User: The target is a protein known simply as Secreted protein.

Target sequence: MKKLVTGGLIAAGITLGLIGAPSASAEYMTICPSQVSAVVTANTSCGFADNVFRGFYGQPGWSPLVYSPATGKVYRMHCAPATTTNWGEAKRCWGIGYGGDLLVVYID

Starting nanobody: EVQLLESGGGLVQPGGSLRLSCAASGFNFEGYFMSWVRQAPGKGPEWVSGIVARFGVTYYADSVQGRFTISRDNSKNTLYLQMNSLRAEDTAVYYCARNSSGDGEYIDPNRDIDSRGQGTLVTVSS

Computed backbone of the complex, before any changes:
Amino acid sequence: MKKLVTGGLIAAGITLGLIGAPSASAEYMTICPSQVSAVVTANTSCGFADNVFRGFYGQPGWSPLVYSPATGKVYRMHCAPATTTNWGEAKRCWGIGYGGDLLVVYID
Amino acid sequence: EVQLLESGGGLVQPGGSLRLSCAASGFNFEGYFMSWVRQAPGKGPEWVSGIVARFGVTYYADSVQGRFTISRDNSKNTLYLQMNSLRAEDTAVYYCARNSSGDGEYIDPNRDIDSRGQGTLVTVSS
Repeated sequence: MKKLVTGGLIAAGITLGLIGAPSASAEYMTICPSQVSAVVTANTSCGFADNVFRGFYGQPGWSPLVYSPATGKVYRMHCAPATTTNWGEAKRCWGIGYGGDLLVVYID
Repeated sequence: EVQLLESGGGLVQPGGSLRLSCAASGFNFEGYFMSWVRQAPGKGPEWVSGIVARFGVTYYADSVQGRFTISRDNSKNTLYLQMNSLRAEDTAVYYCARNSSGDGEYIDPNRDIDSRGQGTLVTVSS
């Protein structure tokens, strides 16, 4: 089983720099077999998402260096707290791939 | 001046183990993402493993995950690669590499190499 989807959604408020009144929106995530990471964007893999988890907890701060097996690159990821249906408070981590594409994963 | 000196290569049977070392000098070792890159005869370079030297976070190519272990000793400015369960396809010259700093959005650890050593030959053969 490559994913577990409970309730089918991460309910993440879109924060356009506003606090206390987030717009209702959702990113669909696919929980990885490890159960501690999830992929969102098509250009991410569970190997990468698991590396984001290990990278975040192995490095201080909220911007870990993380290797992607799928692309062969090391990315500077940017993580922030996010509310999820499966993990409650988790971290949403984003980065910029070559070509400017957004990379998004969640970690517990 | 930056110097990277690999050692520990040799001839080993399939299933065997080797430990490579890389003595680094001339730079602040802790400030870098450090890698092992290998080049087999007639092939292009292949990134094997890397480590965030300051914090010790490790990453591996799929081809070596679970068999190889990268590590470092910051007090000795030394990078290591423990290679277990060696296979014929692991035969290559292994290079210790200092990658570019991670100031931008990403690094290609197989191409963005500021310095590398002369390499150490690993031959896995019956």

Model: Every structure and outcome here comes from computational prediction, not from an assay.

User: How does mutating the binder's phenylalanine 55 to leucine alter recognition of the target?

Model: Predicted recognition worsens. In CDR2, Phe55 rests against target Gln59 and Pro60, whereas leucine meets target Gly58 instead. A flat ring probably suits the proline surface better. The starting sequence remains the working design.

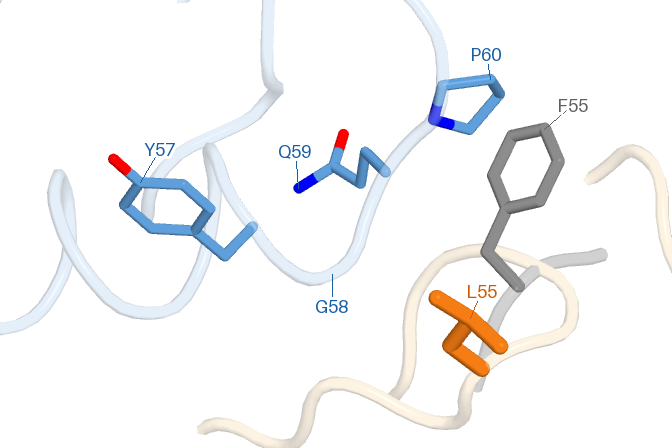
Phenylalanine 55 (gray) to leucine (orange), with target Gly58, Gln59 and Pro60 in blue. The close-ups each come from a single predicted structure, whose polar contacts are dashed; the discussion ignores those that don't recur across predictions.

User: Give a verdict on tyrosine 106 to valine: tighter, looser, or the same?

Model: Tighter, by prediction. Either side chain at this CDR3 position touches target Lys73, Tyr75 and Tyr98. Next door, binder Glu105 leaves target Ile96 and gains a hydrogen bond to target His78. Valine favors an extended backbone, which may help the loop pair with the target's strand. Val106 joins the working design.

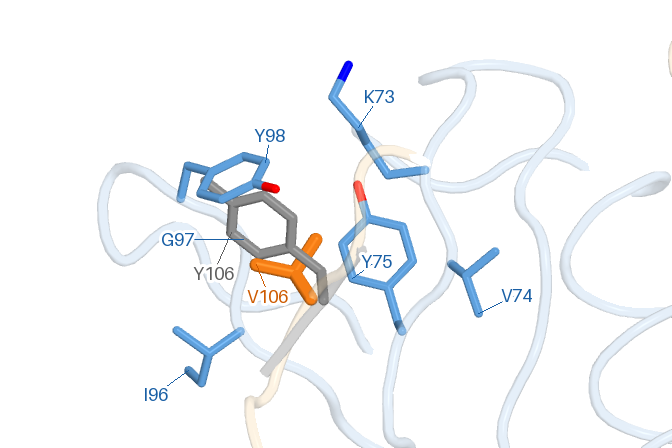
Tyrosine 106 to valine, with target Lys73, Tyr75 and Tyr98.

User: Would mutating asparagine 110 to isoleucine make the working design bind less well?

Model: No, it is predicted to bind better. Neither residue at this CDR3 position keeps steady contact with the target, and binder Pro109 loses its contacts with target Lys73 and Val74, so the contacts do not explain the gain. Ile110 is carried forward.

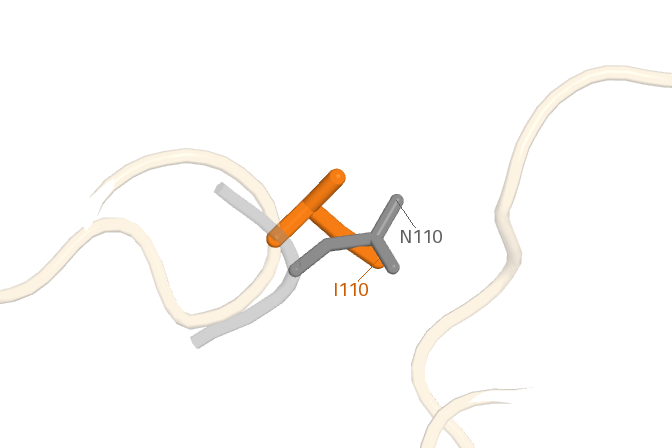
Asparagine 110 to isoleucine, with no target residue near enough to show.

User: What does tyrosine 59 to tryptophan do to binding?

Model: It weakens predicted binding. Tyr59 in CDR2 lies against target Asn51, Leu65, Val66 and Tyr67 and hydrogen-bonds to the Leu65 backbone. Tryptophan reaches target Arg54 and Gly55 but gives up Leu65, bond included. Its larger ring apparently cannot replace that anchor, so Tyr59 stays.

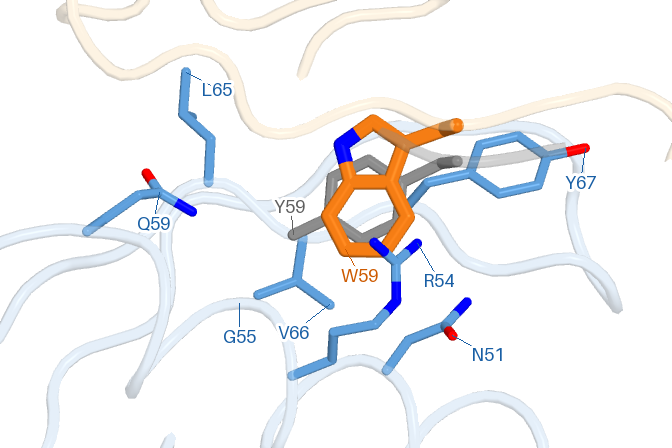
Tyrosine 59 to tryptophan, with target Asn51, Arg54, Leu65 and Tyr67.

User: Will tyrosine 59 to glutamate let the binder engage more strongly?

Model: No, far less strongly in the prediction. No reliable pose emerges, so the new contacts are unknown. A flexible, charged side chain is plausibly a poor substitute for a ring on this largely nonpolar patch. The mutation is dropped.

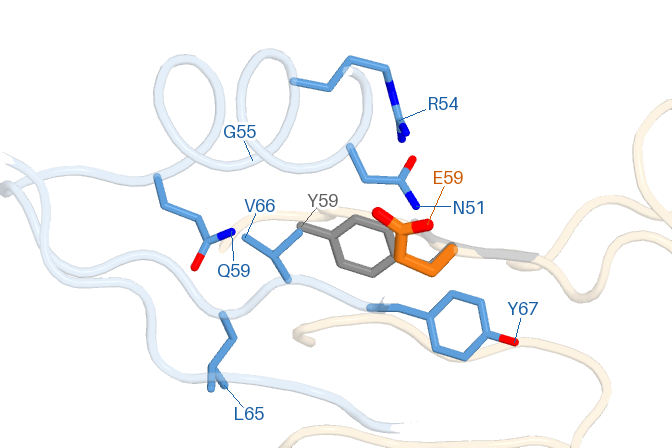
Tyrosine 59 to glutamate, overlaid on the earlier pose, with target Leu65, Val66 and Tyr67.

User: How does aspartate 108 to methionine alter recognition?

Model: Modelled recognition worsens sharply. Asp108 in CDR3 forms a salt bridge with target Lys73 and a backbone hydrogen bond to target Tyr98. Methionine touches those residues without bonding, and binder Val106 and Asp112 lose their links to Tyr98. Disrupting this network probably causes the decline. Asp108 stays.

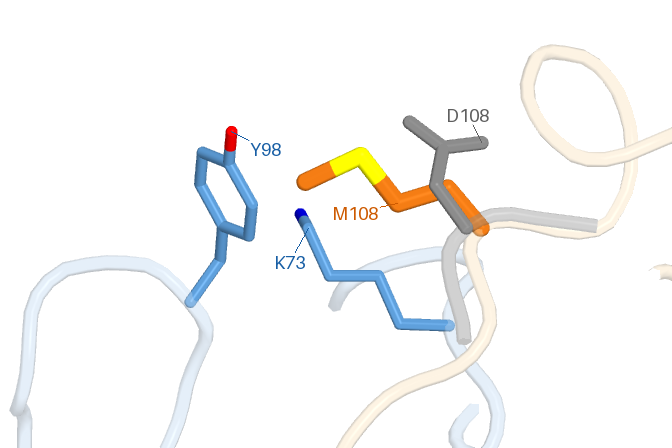
Aspartate 108 to methionine, with target Lys73 and Tyr98.

User: And valine 57 to glycine: tighter, looser, or the same?

Model: Much looser, as computed. Val57 in CDR2 sits against target Gly58 and Gln59, while glycine only grazes Gln59. Binder Phe55 also loses its contacts, and binder Thr58 its hydrogen bond to target Arg54. Valine seems to brace the loop, and it is retained.

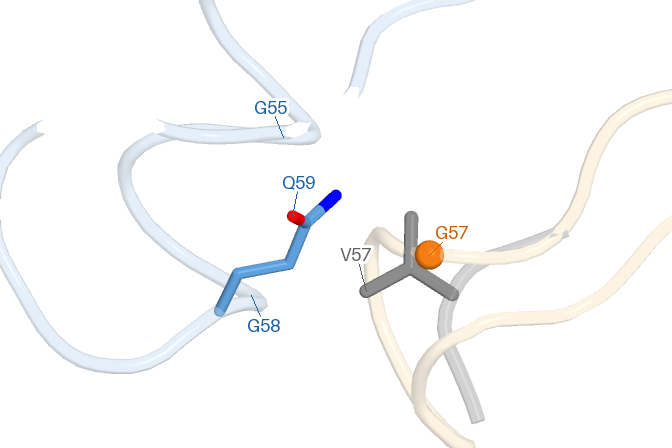
Valine 57 to glycine, with target Gly55, Gly58 and Gln59.

User: Would the valine 52 to tyrosine variant bind less well than the working design?

Model: Yes, it is expected to bind far less well. Val52 in CDR2 just brushes target Gln59 and Leu65. Tyrosine presses on Leu65, but binder Val57 loses target Gly58 and binder Asp108 loses target Tyr98. The added bulk may push other contacts apart, so Val52 stays.

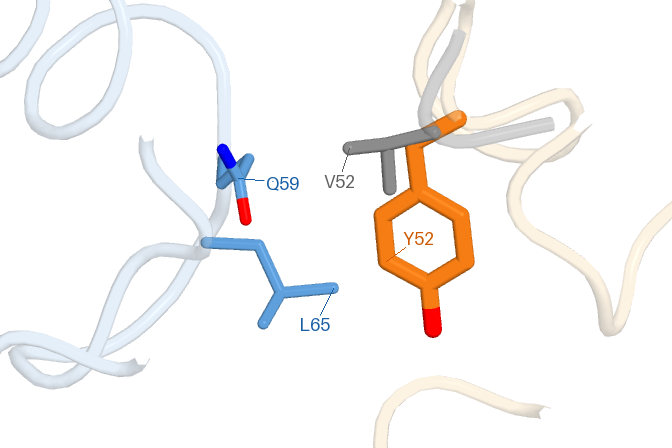
Valine 52 to tyrosine, with target Gln59 and Leu65.

User: What does isoleucine 107 to arginine do to binding?

Model: It greatly weakens predicted binding. Ile107 in CDR3 pairs backbone to backbone with target Val74. Arginine preserves that bond and adds packing against target Leu65 and Val74, but brings positive charge near target Arg76. Repulsion and the nonpolar surroundings probably both count against it. The working design is unchanged.

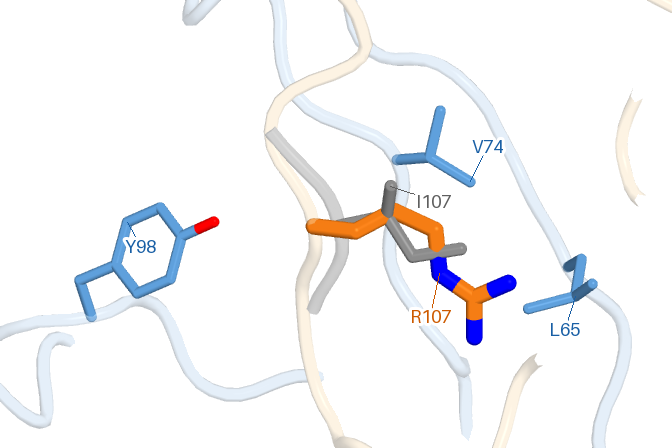
Isoleucine 107 to arginine, with target Leu65, Val74 and Tyr98.

User: Will phenylalanine 33 to methionine let the binder engage more strongly?

Model: No, modelled engagement is far weaker. This CDR1 position touches target Val74 either way, but with methionine, binder Asp108 and Asp112 lose their hydrogen bonds to target Tyr98. The rigid ring may help position CDR3. Phe33 is kept.

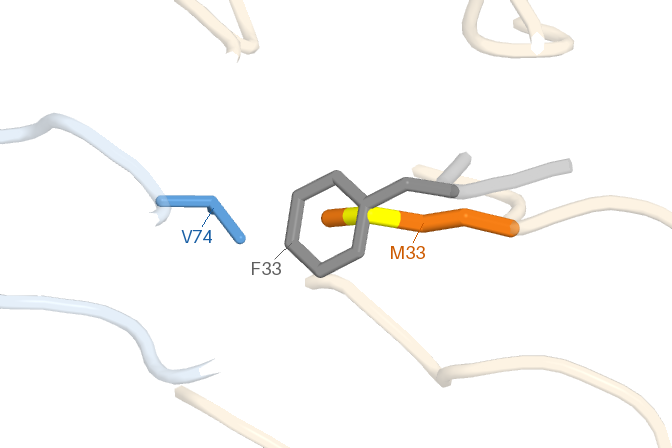
Phenylalanine 33 to methionine, with target Val74.

User: How does phenylalanine 55 to histidine alter recognition?

Model: Predicted recognition becomes much worse. Histidine keeps target Pro60 but loses Gln59, and the hydrogen bonds from binder Asp108 and Asp112 to target Tyr98 disappear. A smaller, more polar ring may seat the binder differently. Phe55 stays.

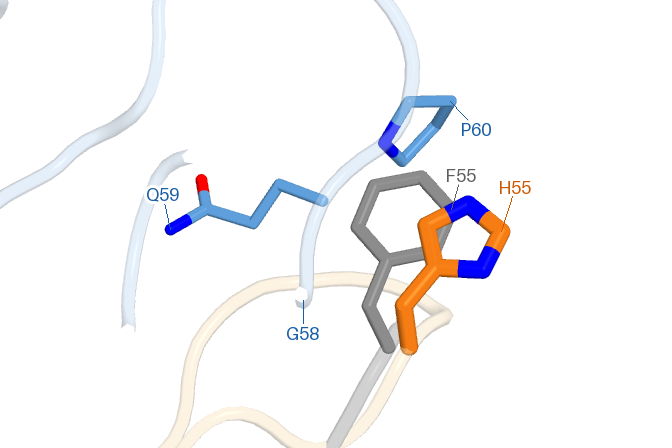
Phenylalanine 55 to histidine, with target Gln59 and Pro60.

User: Give a verdict on phenylalanine 55 to glycine: tighter, looser, or the same?

Model: Looser, by prediction. Glycine has no lasting target contact, and the bonds to target Tyr98 vanish again. Binder Val57 picks up target Arg54 and Gly55, which may be why removing the ring costs less than swapping in histidine. The mutation is set aside.

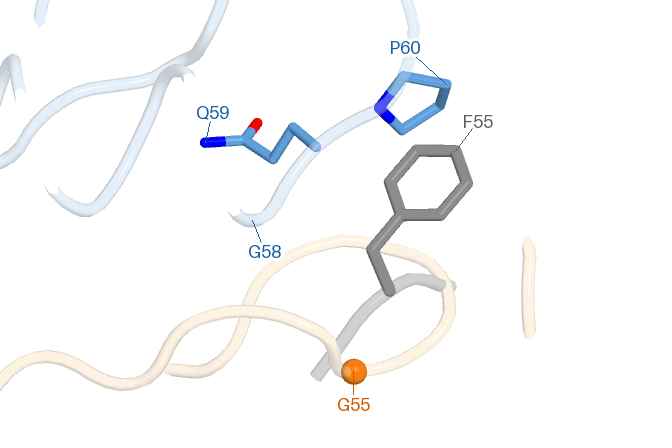
Phenylalanine 55 to glycine, with target Gly58, Gln59 and Pro60.

User: Would the isoleucine 107 to phenylalanine design bind less well?

Model: No, it is predicted to bind better. Phenylalanine keeps the backbone bond to target Val74 and also packs against that residue, while binder Pro109 regains target Lys73 and Val74. The ring likely covers this hydrophobic spot more fully. Phe107 enters the working design.

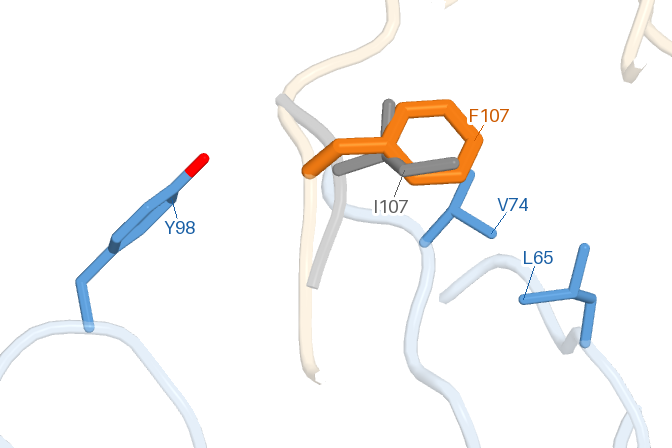
Isoleucine 107 to phenylalanine, with target Leu65, Val74 and Tyr98.

User: What does threonine 58 to serine do to binding?

Model: Nothing notable; predicted binding holds steady. Either CDR2 residue makes a backbone hydrogen bond to target Arg54, so threonine's extra methyl group appears dispensable. Without a gain, Thr58 stays.

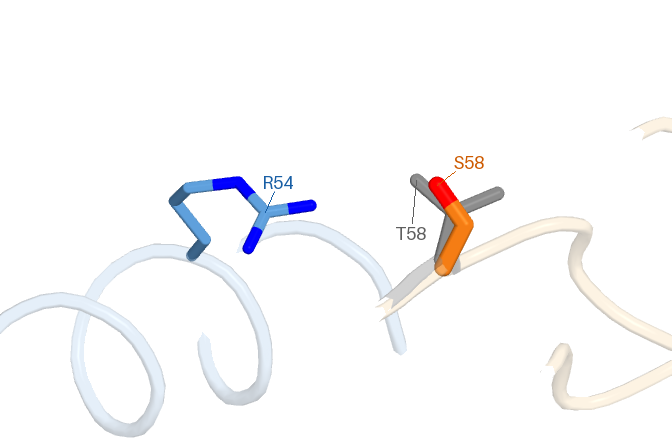
Threonine 58 to serine, with target Arg54.

User: Will aspartate 108 to threonine let the binder engage more strongly?

Model: No, about as strongly, as modelled. The salt bridge to target Lys73 goes, but threonine keeps the backbone bond to target Tyr98, and both it and binder Arg111 form new hydrogen bonds there. Set beside methionine's result, this suggests the charge is replaceable if bonding to Tyr98 persists. The working design keeps Asp108.

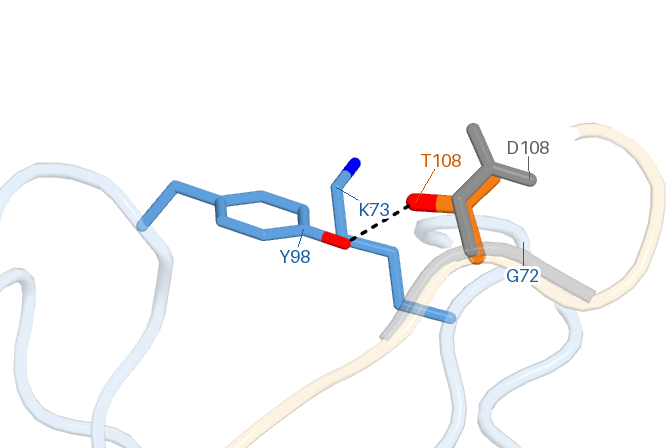
Aspartate 108 to threonine, with target Gly72, Lys73 and Tyr98.

User: How does tyrosine 59 to asparagine alter recognition?

Model: Computed recognition worsens greatly. Asparagine holds none of tyrosine's contacts and the binder shifts, its Phe55 leaving target Gln59 and Pro60 and its Val57 leaving target Gly58. A short amide presumably lacks the reach and surface to anchor CDR2. Tyr59 remains.

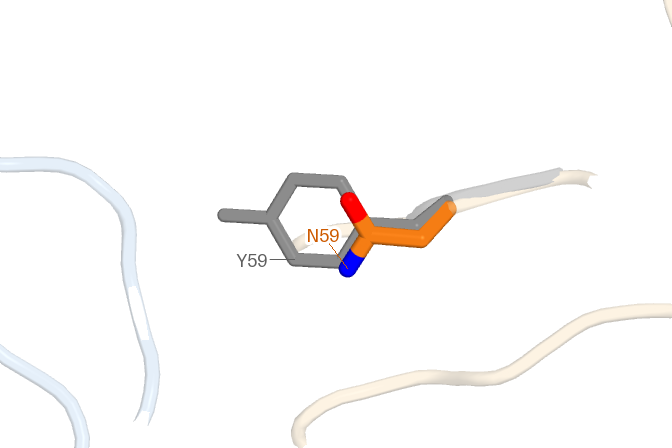
Tyrosine 59 to asparagine, with the earlier binder overlaid on the new pose and no target residue near enough to show.

User: And phenylalanine 107 to tyrosine: tighter, looser, or the same?

Model: Far looser, by prediction. The backbone bond and packing with target Val74 persist, so the contacts offer no explanation. One possibility is that the added hydroxyl is costly to bury. Phe107 stays.

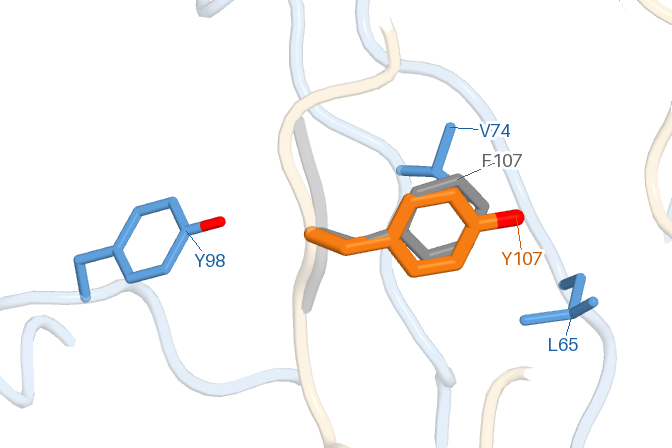
Phenylalanine 107 to tyrosine, with target Leu65, Val74 and Tyr98.

User: Would the phenylalanine 107 to glutamate design bind less well?

Model: Yes, it is expected to bind far less well. Its placement is too uncertain to read contacts from, but a carboxylate would plausibly sit badly where the ring meets target Val74. The mutation is not kept.

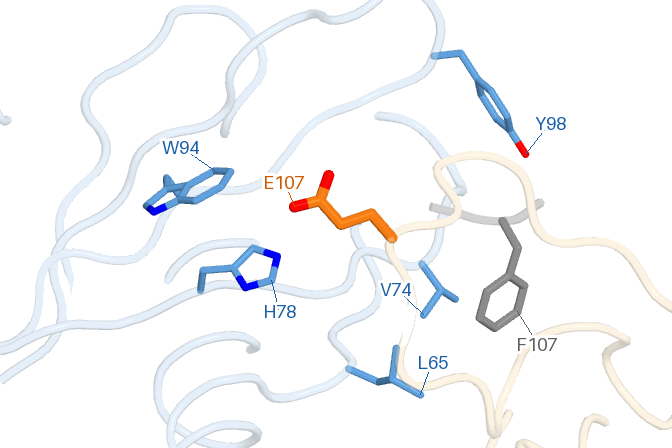
Phenylalanine 107 to glutamate, overlaid on the earlier pose, with target Leu65, Val74 and Tyr98.

User: Which design ranks highest overall?

Model: The one carrying Val106, Phe107 and Ile110. It is predicted to bind far better than the start, and its interface is modelled with confidence.

Its sequence: EVQLLESGGGLVQPGGSLRLSCAASGFNFEGYFMSWVRQAPGKGPEWVSGIVARFGVTYYADSVQGRFTISRDNSKNTLYLQMNSLRAEDTAVYYCARNSSGDGEVFDPIRDIDSRGQGTLVTVSS

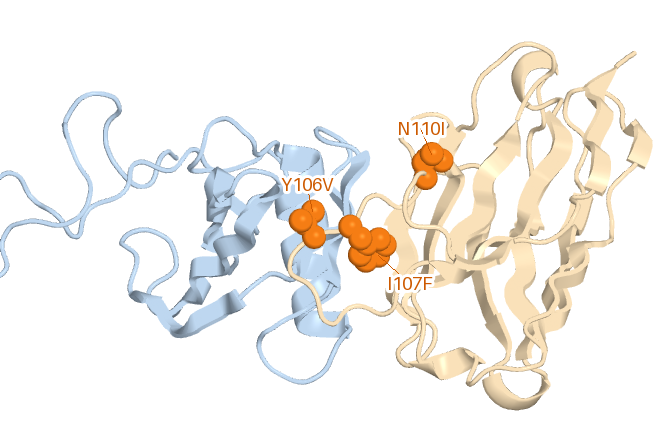
The final complex, with the target pale blue, the binder pale orange and the side chains that differ from the start as orange spheres.

User: What does this target want from a binder?

Model: The predictions favor aromatic anchors around a CDR3 that pairs with the target's strand, binder Glu105 and Phe107 bonding backbone to backbone with target Arg76 and Val74. Binder position 59 does best with tyrosine, which covers target Leu65 to Tyr67 and bonds to the backbone there. Phenylalanine is preferred at binder positions 33 and 107, against target Val74, and at 55, against target Gln59 and Pro60.

Compact valines suit binder positions 52, 57 and 106. Position 108 accepts aspartate or threonine, each bonding to target Tyr98, and 58 accepts threonine or serine. Isoleucine is favored at 110 for reasons the contacts do not reveal.

In the binder, the predictions argue against charge or a hydroxyl at 107, a bulky ring at 52, glycine at 57, replacing the rings at 33, 55 or 59, and mutations that break the hydrogen bonds to target Tyr98.